The target was a GIY-YIG domain-containing protein from Deinococci, and the sequence used may represent just one domain of it.

Target sequence: MPLLARWRPLRTLPARRGREALPGVYELADEGKRLIYIGQSTRDAPNRIRQHLESSKCMKEHIRFWRYTYSRIPKAEEASEIEKYRYKHGDLPRFNRIKPTRRDGQSRYLERTTEQ

Starting minibinder, 69 residues: SEEDEDERELLSELFSQLAQAFQNAEEEEEKKEILRYMRRVLRRMKRNPALNSLYEKSKKEYDEFLRSQ

Co-folded model of the target and the binder:
Amino acid sequence: MPLLARWRPLRTLPARRGREALPGVYELADEGKRLIYIGQSTRDAPNRIRQHLESSKCMKEHIRFWRYTYSRIPKAEEASEIEKYRYKHGDLPRFNRIKPTRRDGQSRYLERTTEQ
Amino acid sequence: SEEDEDERELLSELFSQLAQAFQNAEEEEEKKEILRYMRRVLRRMKRNPALNSLYEKSKKEYDEFLRSQ
Repeated sequence: MPLLARWRPLRTLPARRGREALPGVYELADEGKRLIYIGQSTRDAPNRIRQHLESSKCMKEHIRFWRYTYSRIPKAEEASEIEKYRYKHGDLPRFNRIKPTRRDGQSRYLERTTEQ
Repeated sequence: SEEDEDERELLSELFSQLAQAFQNAEEEEEKKEILRYMRRVLRRMKRNPALNSLYEKSKKEYDEFLRSQ
């Protein structure tokens, strides 16, 4: 399912809402509105996006826009959107790619986001 | 204001997506879940007086969906 929402400036991210959040798929874009990350949340996508910005200097430096679509099945739709992107462009979105890692006993692979 | 228009567009789009999902739902549990999400969006609309017309329109549509249950 294509995302029909318009790109929204990062400054418009809603405050953390808990009980008022909806499950869904979100996309993040750089200053040129080029899609660089596809993620999902089963609870609060704006809060999940804030977590990415807090935990990754690289994402914080490049992300300028966001958009979001309600989904009852966000994990499946995230996978579908990532595969559509890969088919069309020949690779994953920039920040969905697996980075080289050192093993330290904790998950570092965030190709798909999971709600915390 | 610009912030109110941004919020209006976001909440209007979210409610429209939920309405479409409700009409396409095949199971009662799924419909109940969608109604719950609609209420969340309505609460966000109601908190902003600038969105009163959007709230009233959406509330009417929600009530129609609720009666269909």

The site combined a strand surface, formed by the target's W66, Y68, T69 and Y70, with a short helical turn and loops rich in arginine. The binder's first helix ran from target R11 across the strand residues, while its second faced target R19 through P23 and R72.

All structures and changes in binding described here were computational predictions rather than measurements. Each step modified the best design so far, called the baseline, and was compared with it.

## Step 1: E30G and R47Y

Replacing binder E30 with glycine and R47 with tyrosine was predicted to be deleterious. E30 had rested against target R72, whereas R47 had no consistent partner. Glycine removes that side chain and tends to destabilize helices, but the variant had no reliable pose in which to check either effect. The starting design remained the baseline.

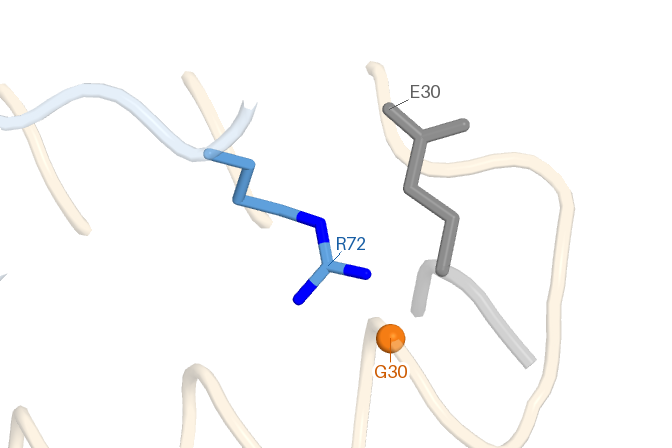
E30G near target R72, with the old side chain in gray, the new one in orange and target residues in blue. Each close-up shows one of several predicted models, with close polar atoms joined by dashes; the text follows the consensus of the predictions, so the two can differ.

## Step 2: E2W, L14V and Q17N

E2W, L14V and Q17N together gave a predicted loss. Binder E2 had formed a salt bridge with target R11, L14 had lain against target Y68, and Q17 had touched target T69 while hydrogen bonding to the Y70 backbone. Tryptophan lacks the charge, and valine and asparagine have shorter reach. The variant could not be placed confidently and was discarded.

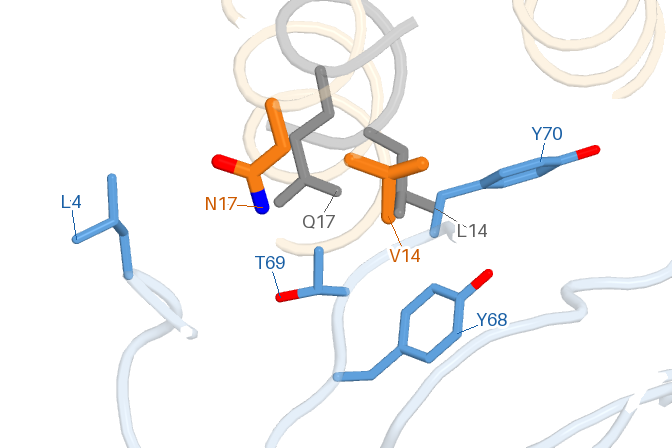
Q17N and L14V with target L4, Y68, T69 and Y70.

## Step 3: E30Q and R44M

With E30Q and R44M, predicted binding was reduced. Binder E30 had adjoined target R72, and binder R44 had adjoined target E20. Each replacement removed a charge complementary to its neighbor, a plausible cost, although no dependable pose emerged. Neither was kept.

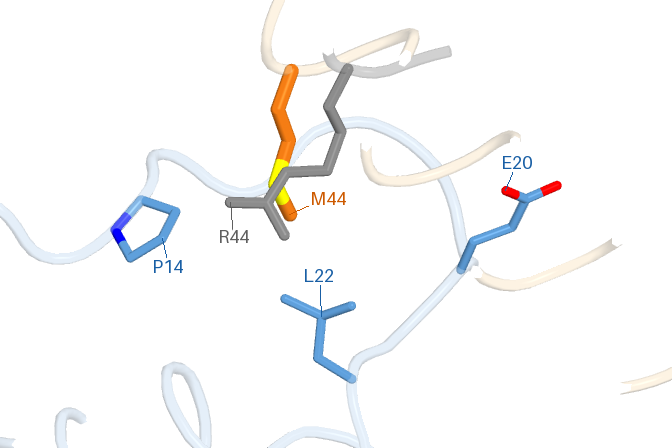
R44M with target P14, E20 and L22.

## Step 4: L18I and R40K

The pair L18I and R40K was predicted to be deleterious. Binder L18 had contacted target L22 and Y70, while R40 had lain along target R19 and hydrogen bonded to the target's A21 backbone. Even conservative replacements alter shape: isoleucine branches closer to the backbone, and lysine offers fewer hydrogen bond donors. The new contacts were uncertain, and the baseline stood.

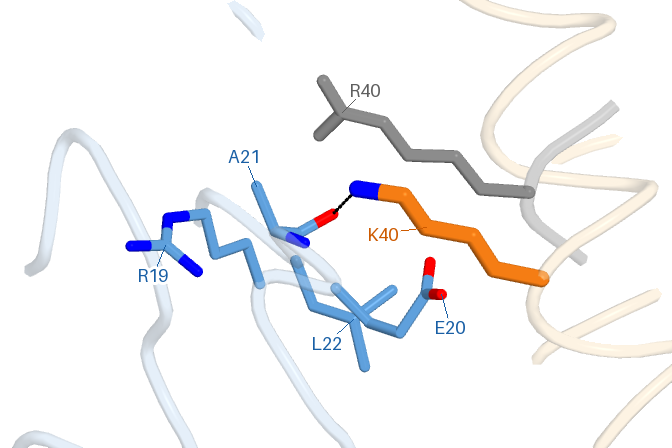
R40K with target R19, E20, A21 and L22.

## Step 5: D6H, L10D and E13V

Introducing D6H, L10D and E13V produced a predicted loss. Binder D6 had paired with target R11 and touched T12, L10 had nestled against target R8 and W66, and E13 had grazed target L4. Losing a salt bridge or placing a carboxylate against tryptophan could each be costly. No convincing complex was obtained, and the set was dropped.

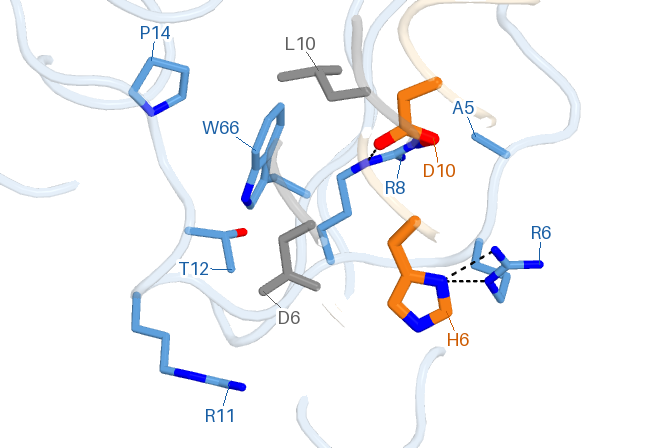
L10D and D6H with target R8, R11, T12, P14 and W66.

## Step 6: E9A, E30D and Y37L

For E9A, E30D and Y37L, the predicted loss was large. Binder Y37 had spread across target L22, P23 and Y70, a surface that leucine would probably cover less well. E30 had met target R72, and E9 had only brushed target R8. Without a reliable pose, the tyrosine's share of the loss remained conjecture. The baseline was retained.

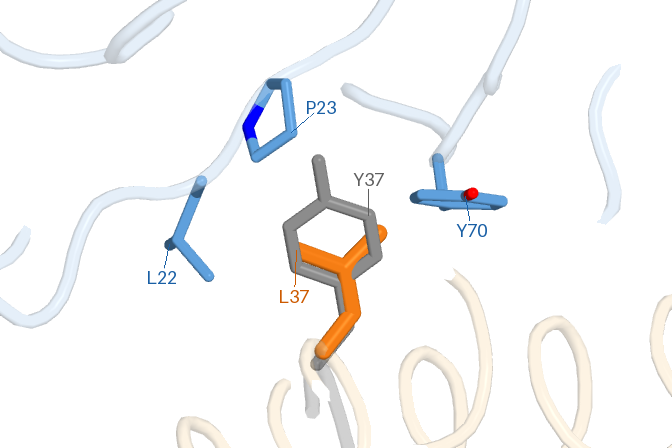
Y37L with target L22, P23 and Y70.

## Step 7: L10F, Q17F and R40A

The combination L10F, Q17F and R40A was predicted to be neutral. Binder F10 kept the leucine's contacts with target R8 and W66 and extended to P14 and Y68. F17 lay against target L3 and Y70, and A40 against target E20, but the hydrogen bonds from binder positions 17 and 40 to the target backbone disappeared.

Elsewhere, binder E13 gained a salt bridge with target R8, and target L22 exchanged binder Y37 for L14 as a partner. The new contacts may have roughly offset those lost. The baseline did not change.

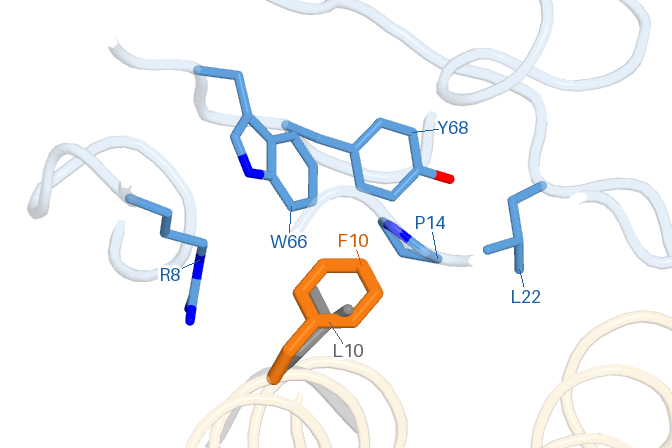
L10F with target R8, P14, L22, W66 and Y68.

## Step 8: E9S and I34T

E9S with I34T gave a large predicted gain. Where binder E9 had scarcely reached target R8, serine hydrogen bonded to target R6 and R8, with a backbone hydrogen bond to R8 as well. Nearby, binder E13 gained contact with target A5, a hydrogen bond to the R6 backbone and a salt bridge with R8. Binder T34, like the isoleucine before it, only skimmed target Y70.

The small serine probably let the first helix settle against this loop, although it was not tested apart from I34T. This variant became the baseline.

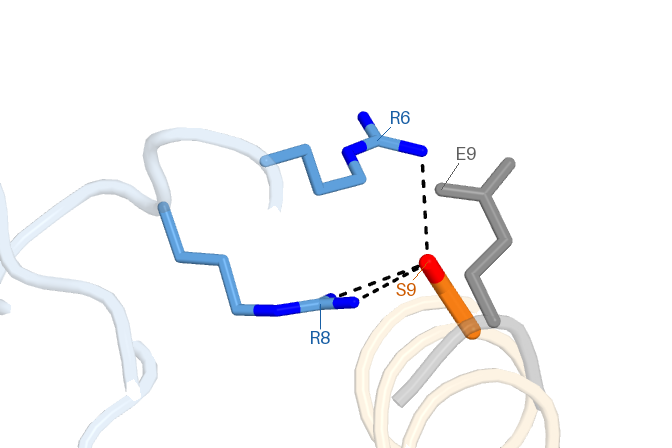
E9S with target R6 and R8.

## Step 9: E13M, L18F and E30Y

Predicted binding was sharply reduced by E13M, L18F and E30Y. Methionine could not reproduce the salt bridge from binder E13 to target R8 or its hydrogen bonds to the A5 and R6 backbone. The other replacements put bulky rings where binder L18 had met target Y70 and E30 had met target R72. The pose was unresolved, and none was adopted.

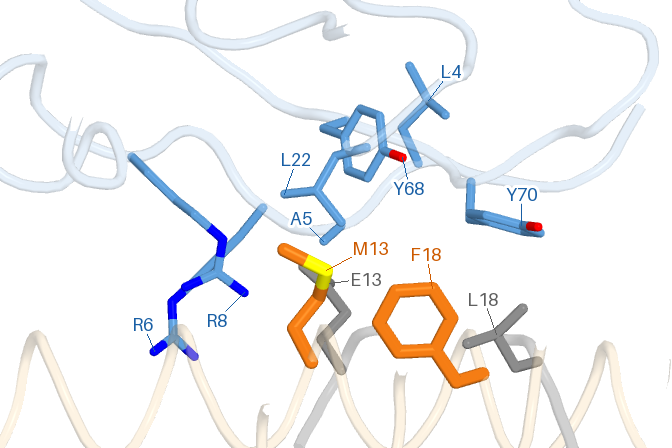
E13M and L18F with target A5, R6, R8 and Y70.

## Step 10: D6N, L18F and R44F

D6N, L18F and R44F were predicted to be strongly deleterious. Binder N6 still touched target T12 but lacked the salt bridge to R11. F18 lost the leucine's contact with target Y70, and F44 lay against target L22 instead of R17 and E20.

The binder also shifted, and its Q17 lost hydrogen bonds to the target's Y68 and Y70 backbone. Relieving the like-charge encounter between binder R44 and target R17 apparently did not compensate. The step 8 design stayed in place.

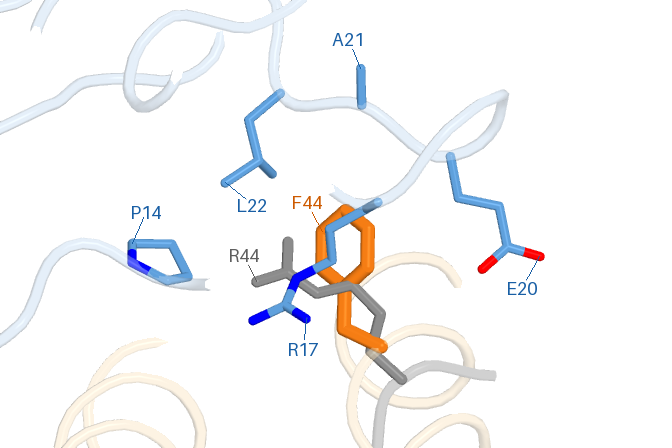
R44F with target P14, R17, E20, A21 and L22.

## Step 11: S9E, L10M and E30K

A variant carrying S9E, L10M and E30K showed a large predicted loss. It removed the serine bonded to target R6 and R8, changed the leucine lying against target R8, P14 and W66, and put a positive charge beside target R72. Crowding at the loop and charge repulsion were both possible, but no trustworthy pose distinguished them. The variant was set aside.

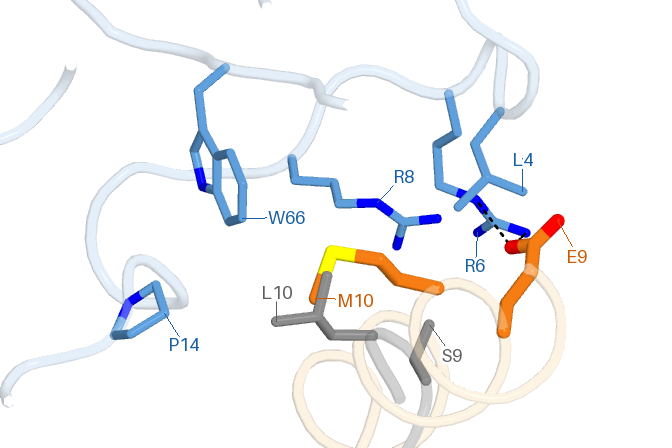
L10M and S9E with target R6, R8, P14 and W66.

## Step 12: L10W and Q17I

After L10W and Q17I, predicted binding was reduced. Binder W10 added target Y68 to the leucine's partners, but I17 touched target L3 in place of T69 and could not hydrogen bond to the Y68 and Y70 backbone. Binder S9 also lost its backbone bond to target R8, and E13 its contacts with target A5 and R6. Extra nonpolar contact seemed a poor exchange for these interactions, and the baseline was kept.

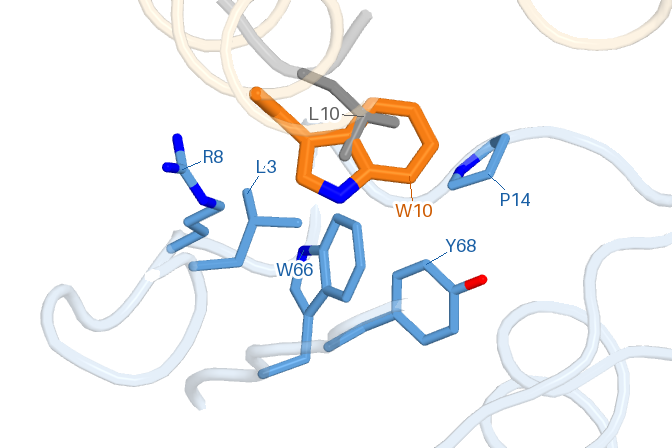
L10W with target L3, R8, P14, W66 and Y68.

## Step 13: L10Q, R40M and K60R

Together, L10Q, R40M and K60R were predicted to be beneficial. Binder Q10 remained against target R8 and W66, trading contact with P14 for a hydrogen bond to the T12 backbone. M40 gave up the arginine's bond to the target's A21 backbone, but lay against target E20 and L22. Position 60, in the binder's third helix, had no lasting target contact before or after.

Methionine may have suited the nonpolar surface of target L22, though no replacement was isolated. All three entered the baseline.

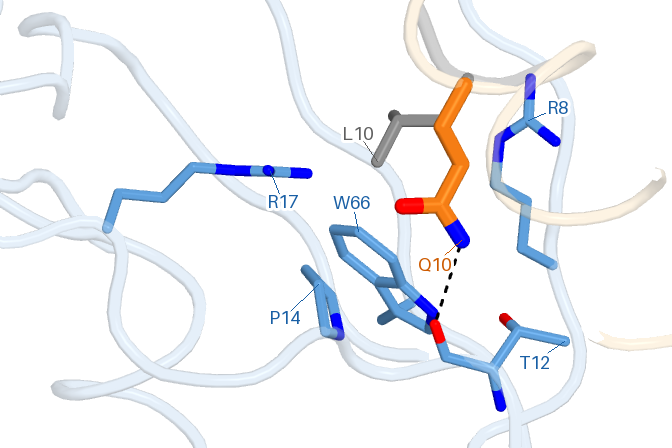
L10Q with target R8, T12, P14, R17 and W66.

## Step 14: Q10L, M40K and K57R

Q10L, M40K and K57R led to a predicted loss. Binder L10 regained target P14 and surrendered the bond to the T12 backbone. K40 only grazed target A21, losing the methionine's contacts with E20 and L22, while position 57 stayed clear of the target. Poorer packing at position 40 was one possible cause. The step 13 design remained the baseline.

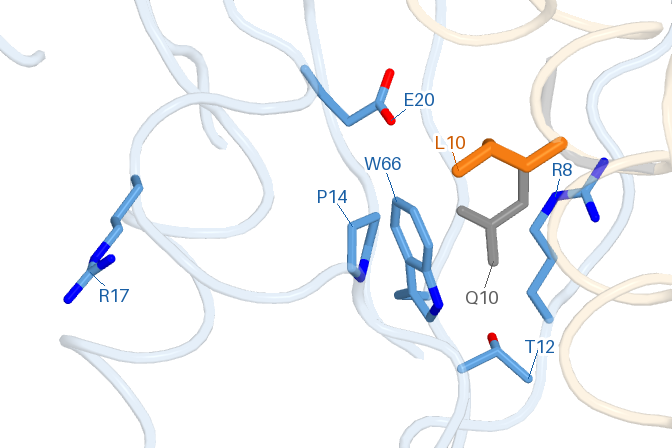
Q10L with target R8, T12, P14, R17, E20 and W66.

## Step 15: E13R and Y37V

With E13R and Y37V, predicted binding was greatly reduced. Arginine reversed the charge of binder E13, which had paired with target R8 and bonded to the R6 backbone. Valine removed the ring spanning target L22, P23 and Y70. Either could have undermined the interface, for which no confident model was found, and neither was carried forward.

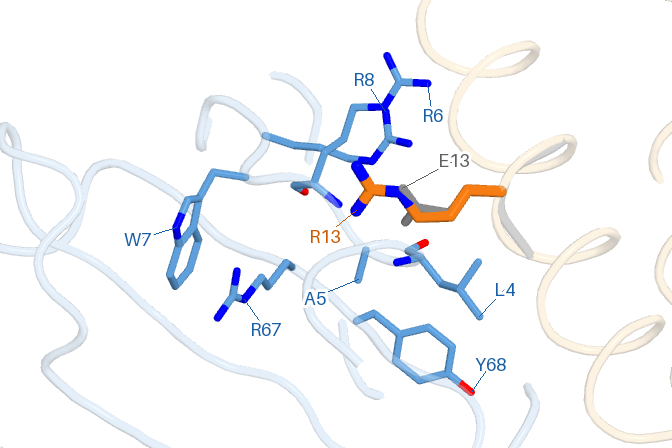
E13R, superimposed on the earlier design's pose, with target A5, R6, W7 and R8.

## Step 16: S9E, Q10L and Q20S

The set S9E, Q10L and Q20S was predicted to be highly deleterious. Binder S9 had hydrogen bonded to target R8, Q10 had bonded to the target's T12 backbone, and Q20 had made only glancing contact with target L4. The new pose was uncertain. As in step 11, restoring E9 accompanied a large predicted loss, suggesting that fit mattered more there than opposite charge. The baseline held.

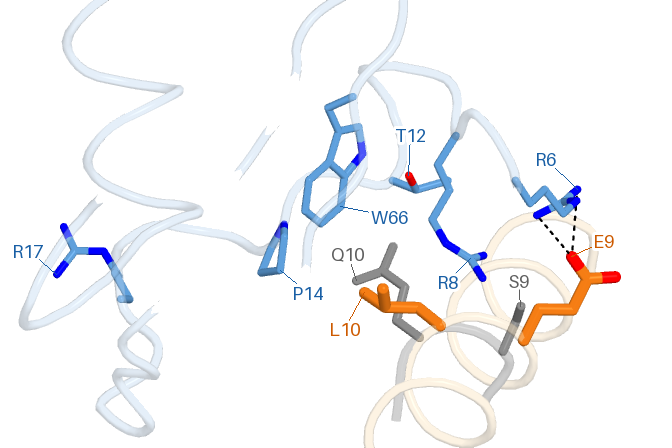
Q10L and S9E with target R6, R8, T12, P14 and W66.

## Step 17: E2Q, Q10L and L14E

Predicted binding was improved by E2Q, Q10L and L14E. Binder Q2 lost the salt bridge to target R11, and L10 again exchanged the bond to target T12 for contact with P14. Binder E14 preserved the leucine's packing against target L22 and Y68, while adding a hydrogen bond to Y68 and a salt bridge with target R17. Binder V41 also reached target L22, and binder R43 paired with target E20.

Glutamate seemed well matched to this mixed surface, with its methylene groups packing and its carboxylate meeting polar partners. Since Q10L had also appeared in predicted losses, L14E was the likelier contributor, though it was not tested alone. This design became the baseline.

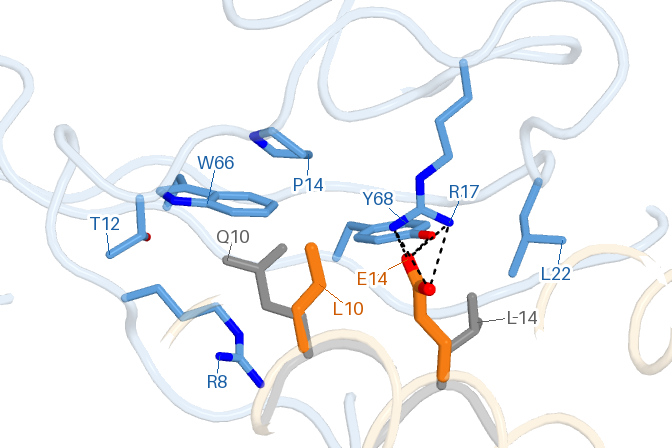
Q10L and L14E with target R8, P14, R17, L22, W66 and Y68.

## Step 18: L11D and E33S

L11D combined with E33S brought a large predicted loss. Binder L11 had only brushed target R17, whereas E33 had formed a salt bridge with target R72 that serine could not make. Aspartate might also have destabilized the first helix. The variant lacked a credible pose and was not retained.

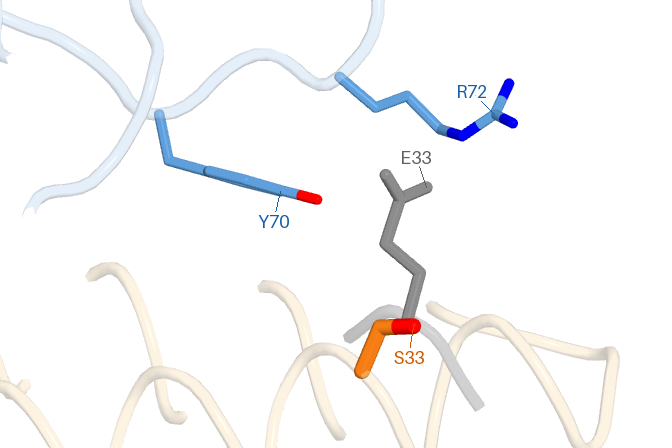
E33S, superimposed on the earlier design's pose, with target Y70 and R72.

## What the target favored

The best design came from step 17. It differed from the start by E2Q, E9S, L14E, I34T, R40M and K60R, had a confidently modelled interface, and was predicted to bind far better.

Final sequence: SQEDEDERSLLSEEFSQLAQAFQNAEEEEEKKETLRYMRMVLRRMKRNPALNSLYEKSKREYDEFLRSQ

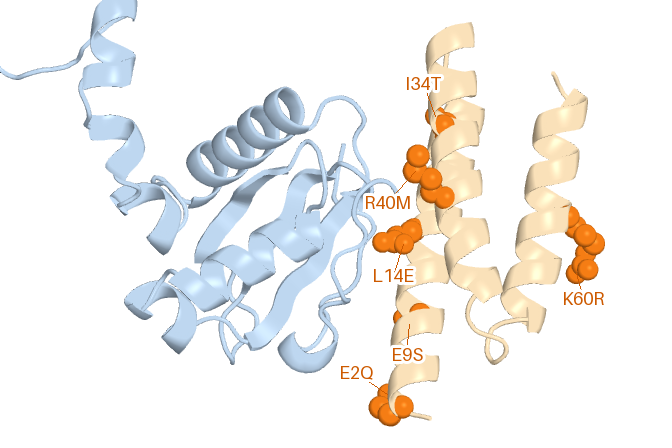
The final complex, with the target in pale blue, the binder in pale orange and side chains differing from the start as orange spheres.

Along the binder's first helix, the predictions favored acidic side chains facing target arginines: D6 with R11, E13 with R8, and E14 with R17. They also favored a small polar residue at binder position 9 beside target R8, and glutamine at position 17 to bond with the target's Y70 backbone. Binder position 10 accommodated leucine or glutamine against target W66, while binder L18 and A21 covered target Y70.

On the second helix, the favored arrangement placed the aromatic Y37 across target L22, P23 and Y70, with nonpolar M40 and V41 beside target E20 and L22, respectively. Binder E30 and E33 faced target R72, and binder R43, R44 and R47 formed salt bridges with target E20.

Because replacements always came in groups, these preferences remained inferences. The predictions argued against restoring glutamate at binder position 9, removing the acidic groups at 6, 13 or 33, altering E30, shrinking Y37, or enlarging L18. Larger rings at position 10, combined with loss of the hydrogen bonding at 17, added contact but brought no predicted gain.